Student: The target is the bacterial endoribonuclease YbeY: MPILISNKQKTIRIDRRKIRKKAEKFLRDLAHPDAELSILFVNDEEITRLNELYLKRSGPTNVISFPMYSPDLSSIHPEILGDVVISMETASREAEQEAISLEAKTDWLLVHGILHLLGYDHEKAKDARIMFKKEKELLDLLRRK

The starting design is a 63-residue minibinder: DYFVRRYPSARERDQARIGLELLGEPLPNDTGDPRIRRFRTRLGRFIWLVFRGDEVEQVIFFR

Predicted structure:
């Protein structure tokens, strides 16, 4: 199961082995145990650049997903999901504002990003409820054996 | 090569191109076909973008 974890920021320490194991659990539960996934941790400057060039939005954001997955090609192996890019500076600020640990915030951003690669969205209320329920289910896996 | 991925819209193909330009590694075009731009993904996948003019017509995945 090829999960690439890259850290391009130096301010906040990342436990790559722990992140990899969590991502493997999420992908297994989502029925994509052999999917290819790239996880990239960056600072606000880099994610602001990606946000502007890719999404045409201003300022930093917490996570951007770069999907390469197509569900109608499920017979292709390995499955290529794409990239999840997380700003650790934004994650740290939001974790503080929300009074949760940075680890908990990062876990949520990772789940959120993976679900977007798989085609979940939250534009309509029904779709948002489905995605939120799935996010909670996946995060609960981290509390189980 | 066993898999070729086709995106159904020009918007999705262009979005794939932009993502590859931002996150991928461009490779020399050794194919002899000037319509092709080659990339390697962060996970080592080889991808060809096949252009018609300045628009992406096809996105092809290789191993």

Where do they meet?

Tutor: The binder's first helix lies against target L50, L53 and Y54 on a helix, and F66 and D83 on strands. Its loop residues R42 and L43 reach target L4, S6 and E36, while its strands meet the loops around target M68 and I80. Every structure here, like every gain, loss or neutral effect, is computed rather than measured.

Student: The first round is G19H, in that binder helix. What happens?

Tutor: G19 only grazes target Y54 and F66. With histidine, predicted affinity is far lower than for the parent, meaning the best design so far. No reliable bound arrangement emerges, perhaps because the ring lacks room.

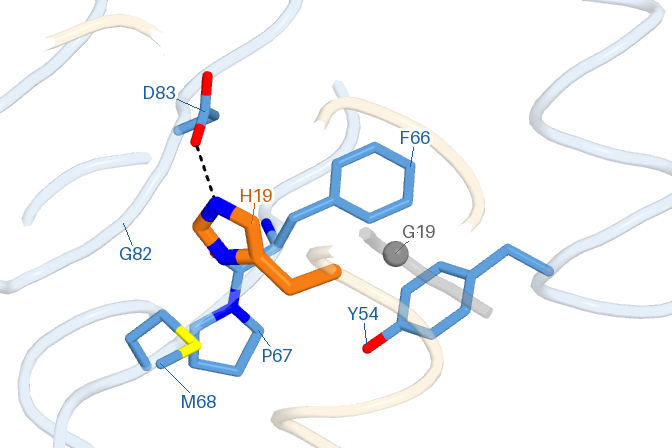
G19H near target Y54 and F66, with the old residue gray, the new one orange and target residues blue. Each close-up shows one of several predicted models, with close polar atoms joined by dashes; the discussion ignores those that don't recur across predictions.

Student: And F3T/G19L?

Tutor: Besides that glycine, this replaces strand residue F3, which rests on target I76. The pair is predicted to diminish binding sharply, and the binder's placement becomes uncertain. Crowding at position 19 would fit both rounds, though losing the F3 ring may also matter.

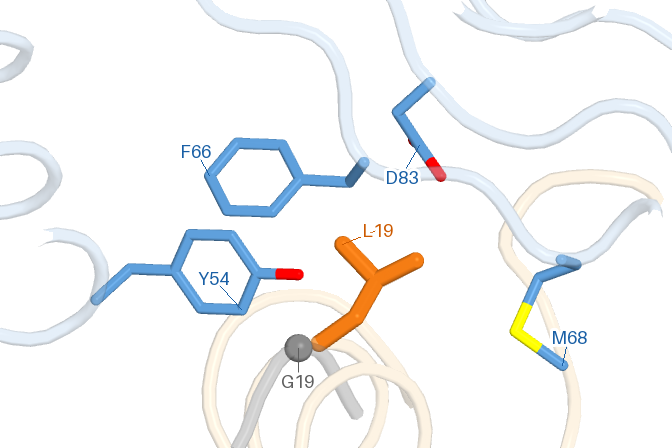
G19L beside target Y54, F66, M68 and D83.

Student: What about R6F/L43K, in the binder's loops?

Tutor: R6 brushes target L73, and L43 sits against target L4, E36 and L37. This is a much poorer predicted binder, with no dependable complex. Putting a charge where leucine packs is a plausible cause, but the two mutations aren't separated.

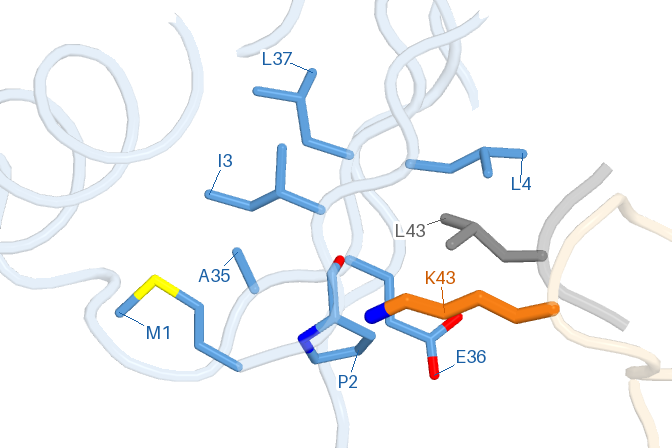
L43K laid onto the parent's pose, near target L4, E36 and L37.

Student: How does I18Y/L23F fare?

Tutor: Both are in the first helix, where I18 contacts target Y54 and L23 nestles among target L50, F66 and D83. Together they are expected to reduce affinity greatly. The binder finds no clear position, possibly because two aromatic rings overfill this face.

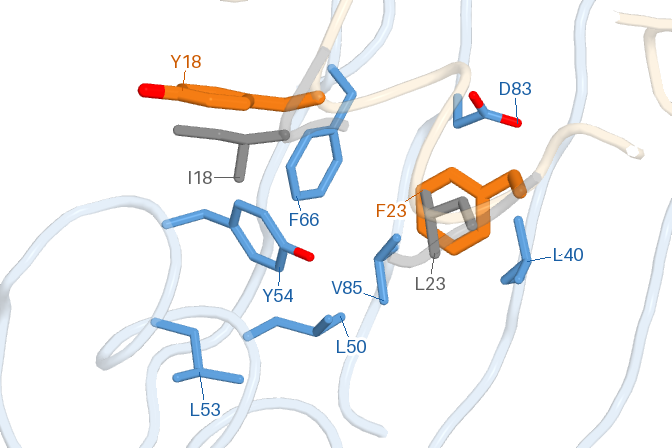
I18Y/L23F with target L50, Y54, F66 and D83.

Student: What does D14E do in the same helix?

Tutor: D14 has no lasting contact with YbeY. Predicted affinity is essentially unchanged, so the starting design remains the parent. Glutamate keeps the charge and also stays clear of the target, although binder Y7 now meets target S70.

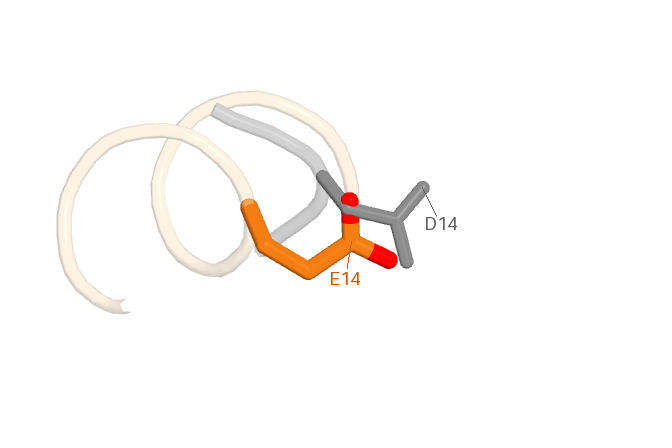
D14E, with no target residue close enough to draw.

Student: And R5Q?

Tutor: This loop arginine hydrogen-bonds to the backbone of target M68 and leans on target L73. The mutation is predicted to boost binding, and the variant becomes the parent. Glutamine keeps the hydrogen bond but not the L73 contact, and binder R45 leaves target P78. The bond apparently needs no positive charge, but these contacts don't explain the gain.

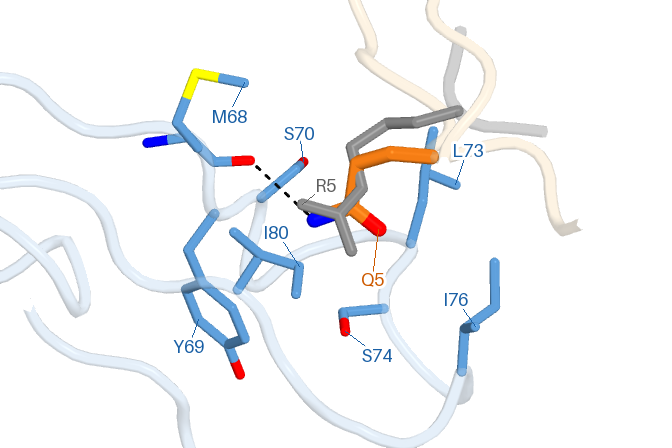
R5Q near target M68, S70 and L73.

Student: With Q5 in place, what about F3L/R45V?

Tutor: In this parent F3 touches target P78, while R45, on the third strand, forms a salt bridge with target E36 and contacts target I80. Predicted affinity is far lower, with no trustworthy pose. Valine cannot make that salt bridge, which may be the cause, though F3L could contribute.

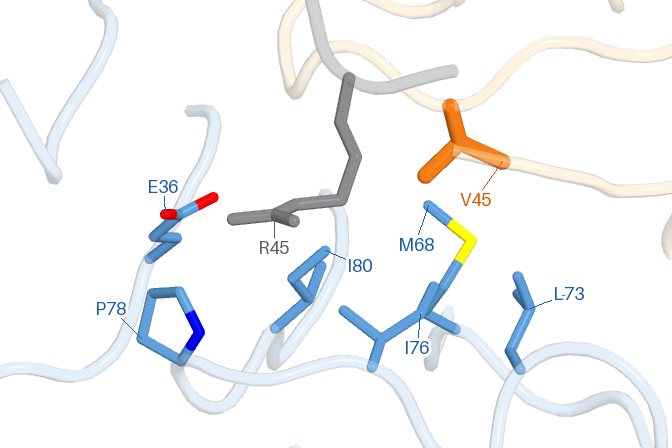
R45V with target E36, P78 and I80.

Student: What does L23V do alone?

Tutor: It shortens the leucine lying against target L50, F66 and D83. That is expected to reduce affinity severely, and no convincing complex forms. Valine probably underfills the site, and its branching next to the backbone suits a helix less well.

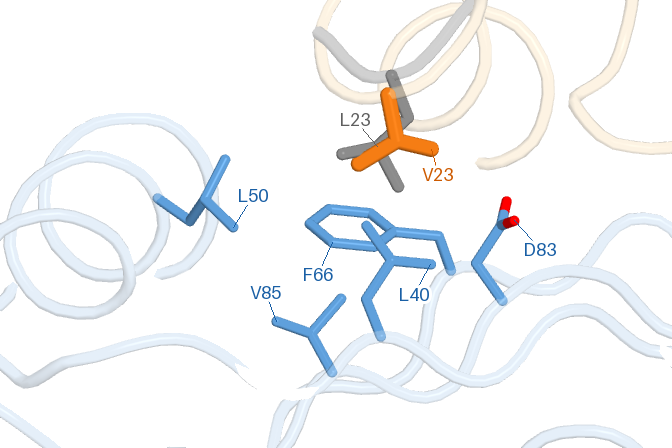
L23V among target L50, F66 and D83.

Student: And L23F alone?

Tutor: Replacing the same leucine with a ring gives a far poorer predicted binder. F23 keeps target F66 and D83 and reaches L40 and V85, but loses L50. Its binder neighbour L22 trades target L53 for F66. The extra bulk seems to shift how the helix sits, so leucine appears to fit better than either a smaller or a larger residue.

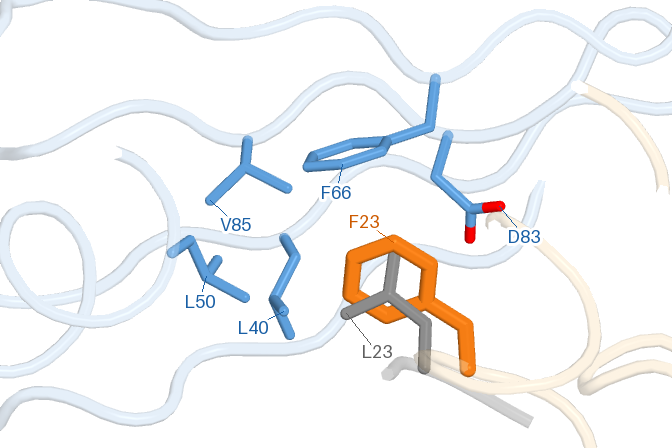
L23F among target L40, L50, F66, D83 and V85.

Student: What comes of E12Q/F46E?

Tutor: Neither E12, in the first helix, nor F46, on the third strand, touches YbeY consistently. Predicted affinity is higher, and both mutations carry forward. The new residues make no steady contact either, though the backbone of binder R6 gains a hydrogen bond to target S70. The effect may be indirect, and neither mutation can take sole credit.

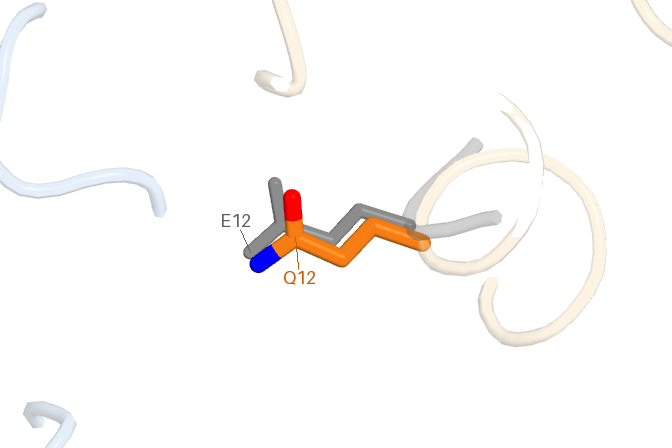
E12Q, with no target residue near enough to show.

Student: How about R42K/L43K?

Tutor: R42 hydrogen-bonds to target S6 and sits near the like charge of target K8, while L43 covers target P2, L4, E36 and L37. The double mutation is predicted to diminish binding greatly, leaving the pose unresolved. Both variants containing L43K fare badly, which suggests this patch needs a nonpolar side chain, although neither isolates it.

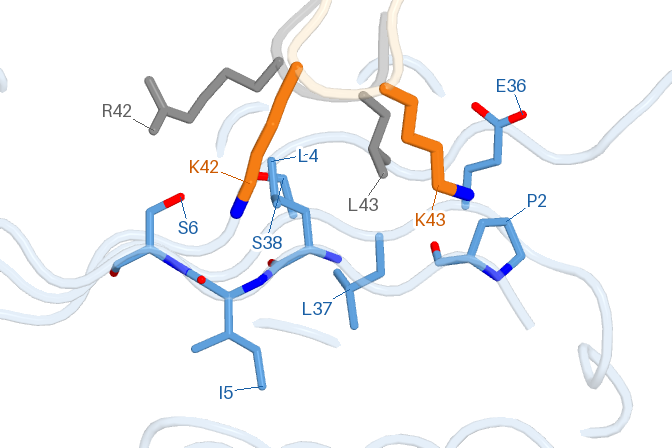
R42K/L43K laid onto the parent's pose, near target L4, S6, E36 and L37.

Student: And F61D, on the binder's fourth strand?

Tutor: F61 lies against target M68 and I80. Aspartate makes a poorer predicted binder. It only skims I80, while binder F3 loses its own contact with that residue and Q5 loses its hydrogen bond to target M68. A short, charged side chain is probably poor cover for two hydrophobic residues.

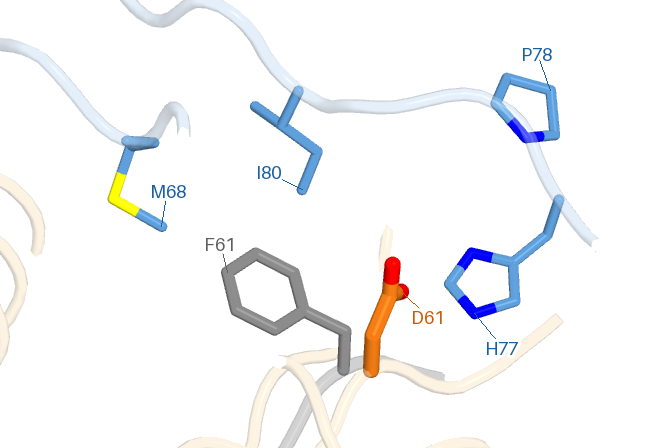
F61D beside target M68 and I80.

Student: What happens with R11E/I47V?

Tutor: R11, in the first helix, has no stable target contact, and I47, on the third strand, just reaches target M68. The pair is expected to enhance affinity and joins the parent. Neither new residue holds a contact, and Q5 loses its hydrogen bond to target M68, so the contacts offer no explanation. The charge reversal or the smaller strand residue might help indirectly.

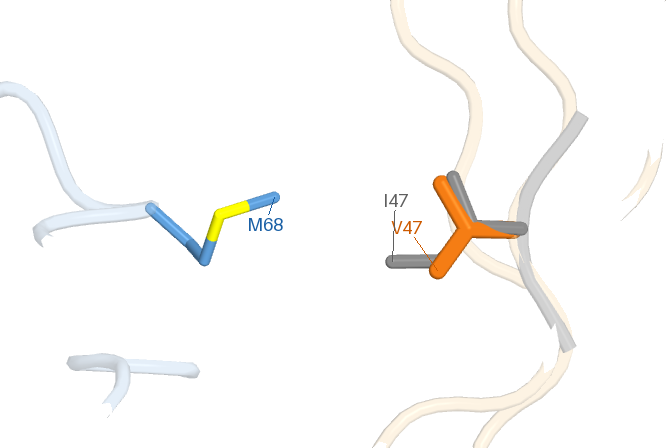
I47V near target M68.

Student: And Q5A/R6L?

Tutor: Here Q5 lightly touches target M68, Y69 and S70, and R6 rests on target L73. Predicted affinity is lower. A5 makes no steady contact, and L6 has a backbone hydrogen bond to target S70 but gives up L73. Binder L43 also loses target P2. Thinner packing along this loop may be responsible, through either mutation.

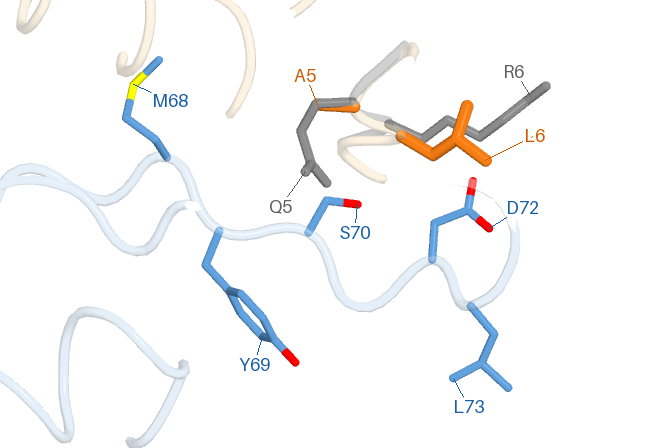
Q5A/R6L with target M68, Y69, S70 and L73.

Student: What about F61M?

Tutor: This again replaces the ring lying on target M68 and I80. It is predicted to diminish binding. Methionine reaches both residues, and Q5 regains its hydrogen bond, so the contacts alone don't account for the loss. Taken with F61D, it suggests that a broad, rigid ring offers something beyond being nonpolar.

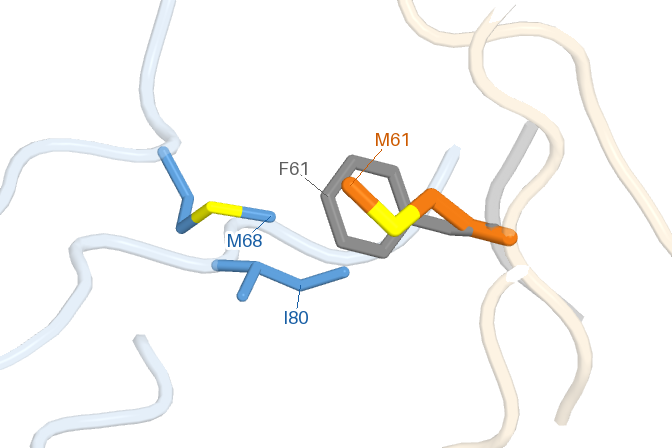
F61M beside target M68 and I80.

Student: How does L43I compare with the parent?

Tutor: L43 is still against target P2, L4, E36 and L37. Its isomer is a poorer predicted binder. I43 keeps the first three but loses L37, and binder R6 comes off target L73. Since size and hydrophobicity hardly change, the position of the branch probably matters.

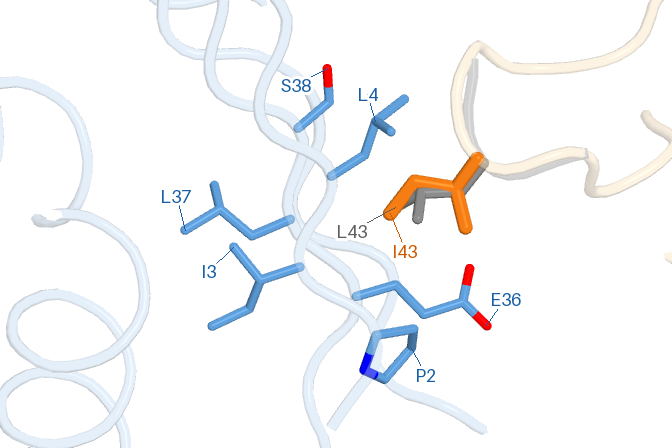
L43I with target P2, L4, E36 and L37.

Student: And A16V?

Tutor: A16, in the first helix, touches target M68. Valine is expected to enhance affinity and is kept. It stays on M68, binder T41 now joins it there, and binder Y7 meets target S70. The slightly larger nonpolar group probably fills spare room around the methionine.

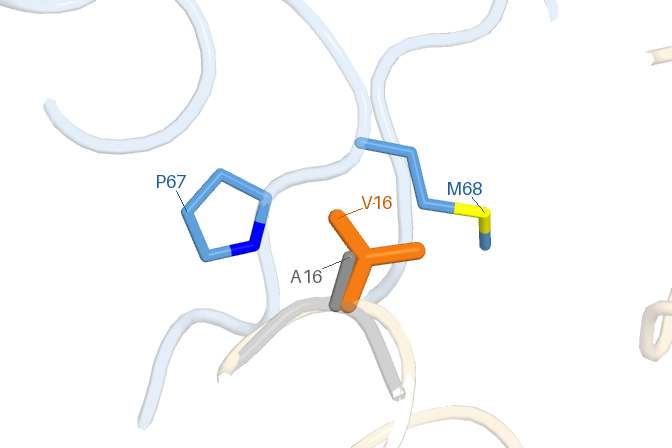
A16V beside target P67 and M68.

Student: Which design comes out best overall?

Tutor: The one carrying R5Q/R11E/E12Q/A16V/F46E/I47V. Its predicted affinity is far higher than the starting design's, and its interface is confidently modelled.

Its sequence is: DYFVQRYPSAEQRDQVRIGLELLGEPLPNDTGDPRIRRFRTRLGREVWLVFRGDEVEQVIFFR

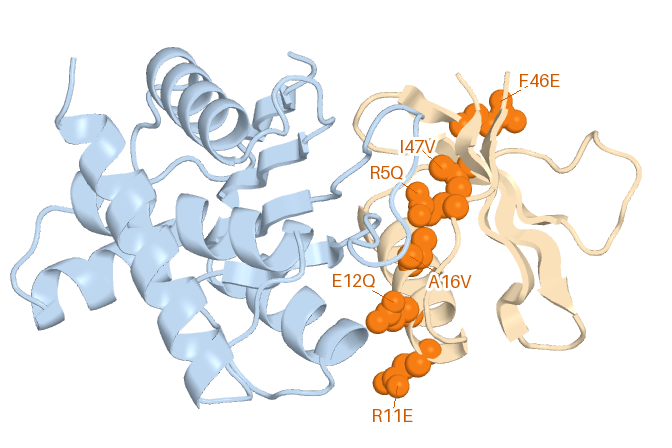
The final complex, with the target pale blue, the binder pale orange and side chains that differ from the start as orange spheres.

Student: So what does YbeY want from a binder?

Tutor: The predictions favor closely fitted nonpolar side chains. On the first helix, I18 and L22 cover target Y54, and position 23 prefers leucine against target L50 and F66. Position 43 also prefers leucine, against target L4 and L37. Target M68 is best served by valine at 16 and phenylalanine at 61, which also covers target I80.

Polar contacts accompany this packing: Q15 to target Y54, R42 to target S6, Y7 to the backbone of target M68, and R45 to target E36, though none is tested alone. Glutamine is favored over arginine at position 5.

The predictions argue against resizing L23, rebranching L43 or removing the ring at 61. Less certainly, because the evidence comes from paired mutations, they disfavor lysine at 43 and losing the R45 salt bridge. Position 19 is best left as glycine, since there appears to be little room for bulk beside target Y54 and F66.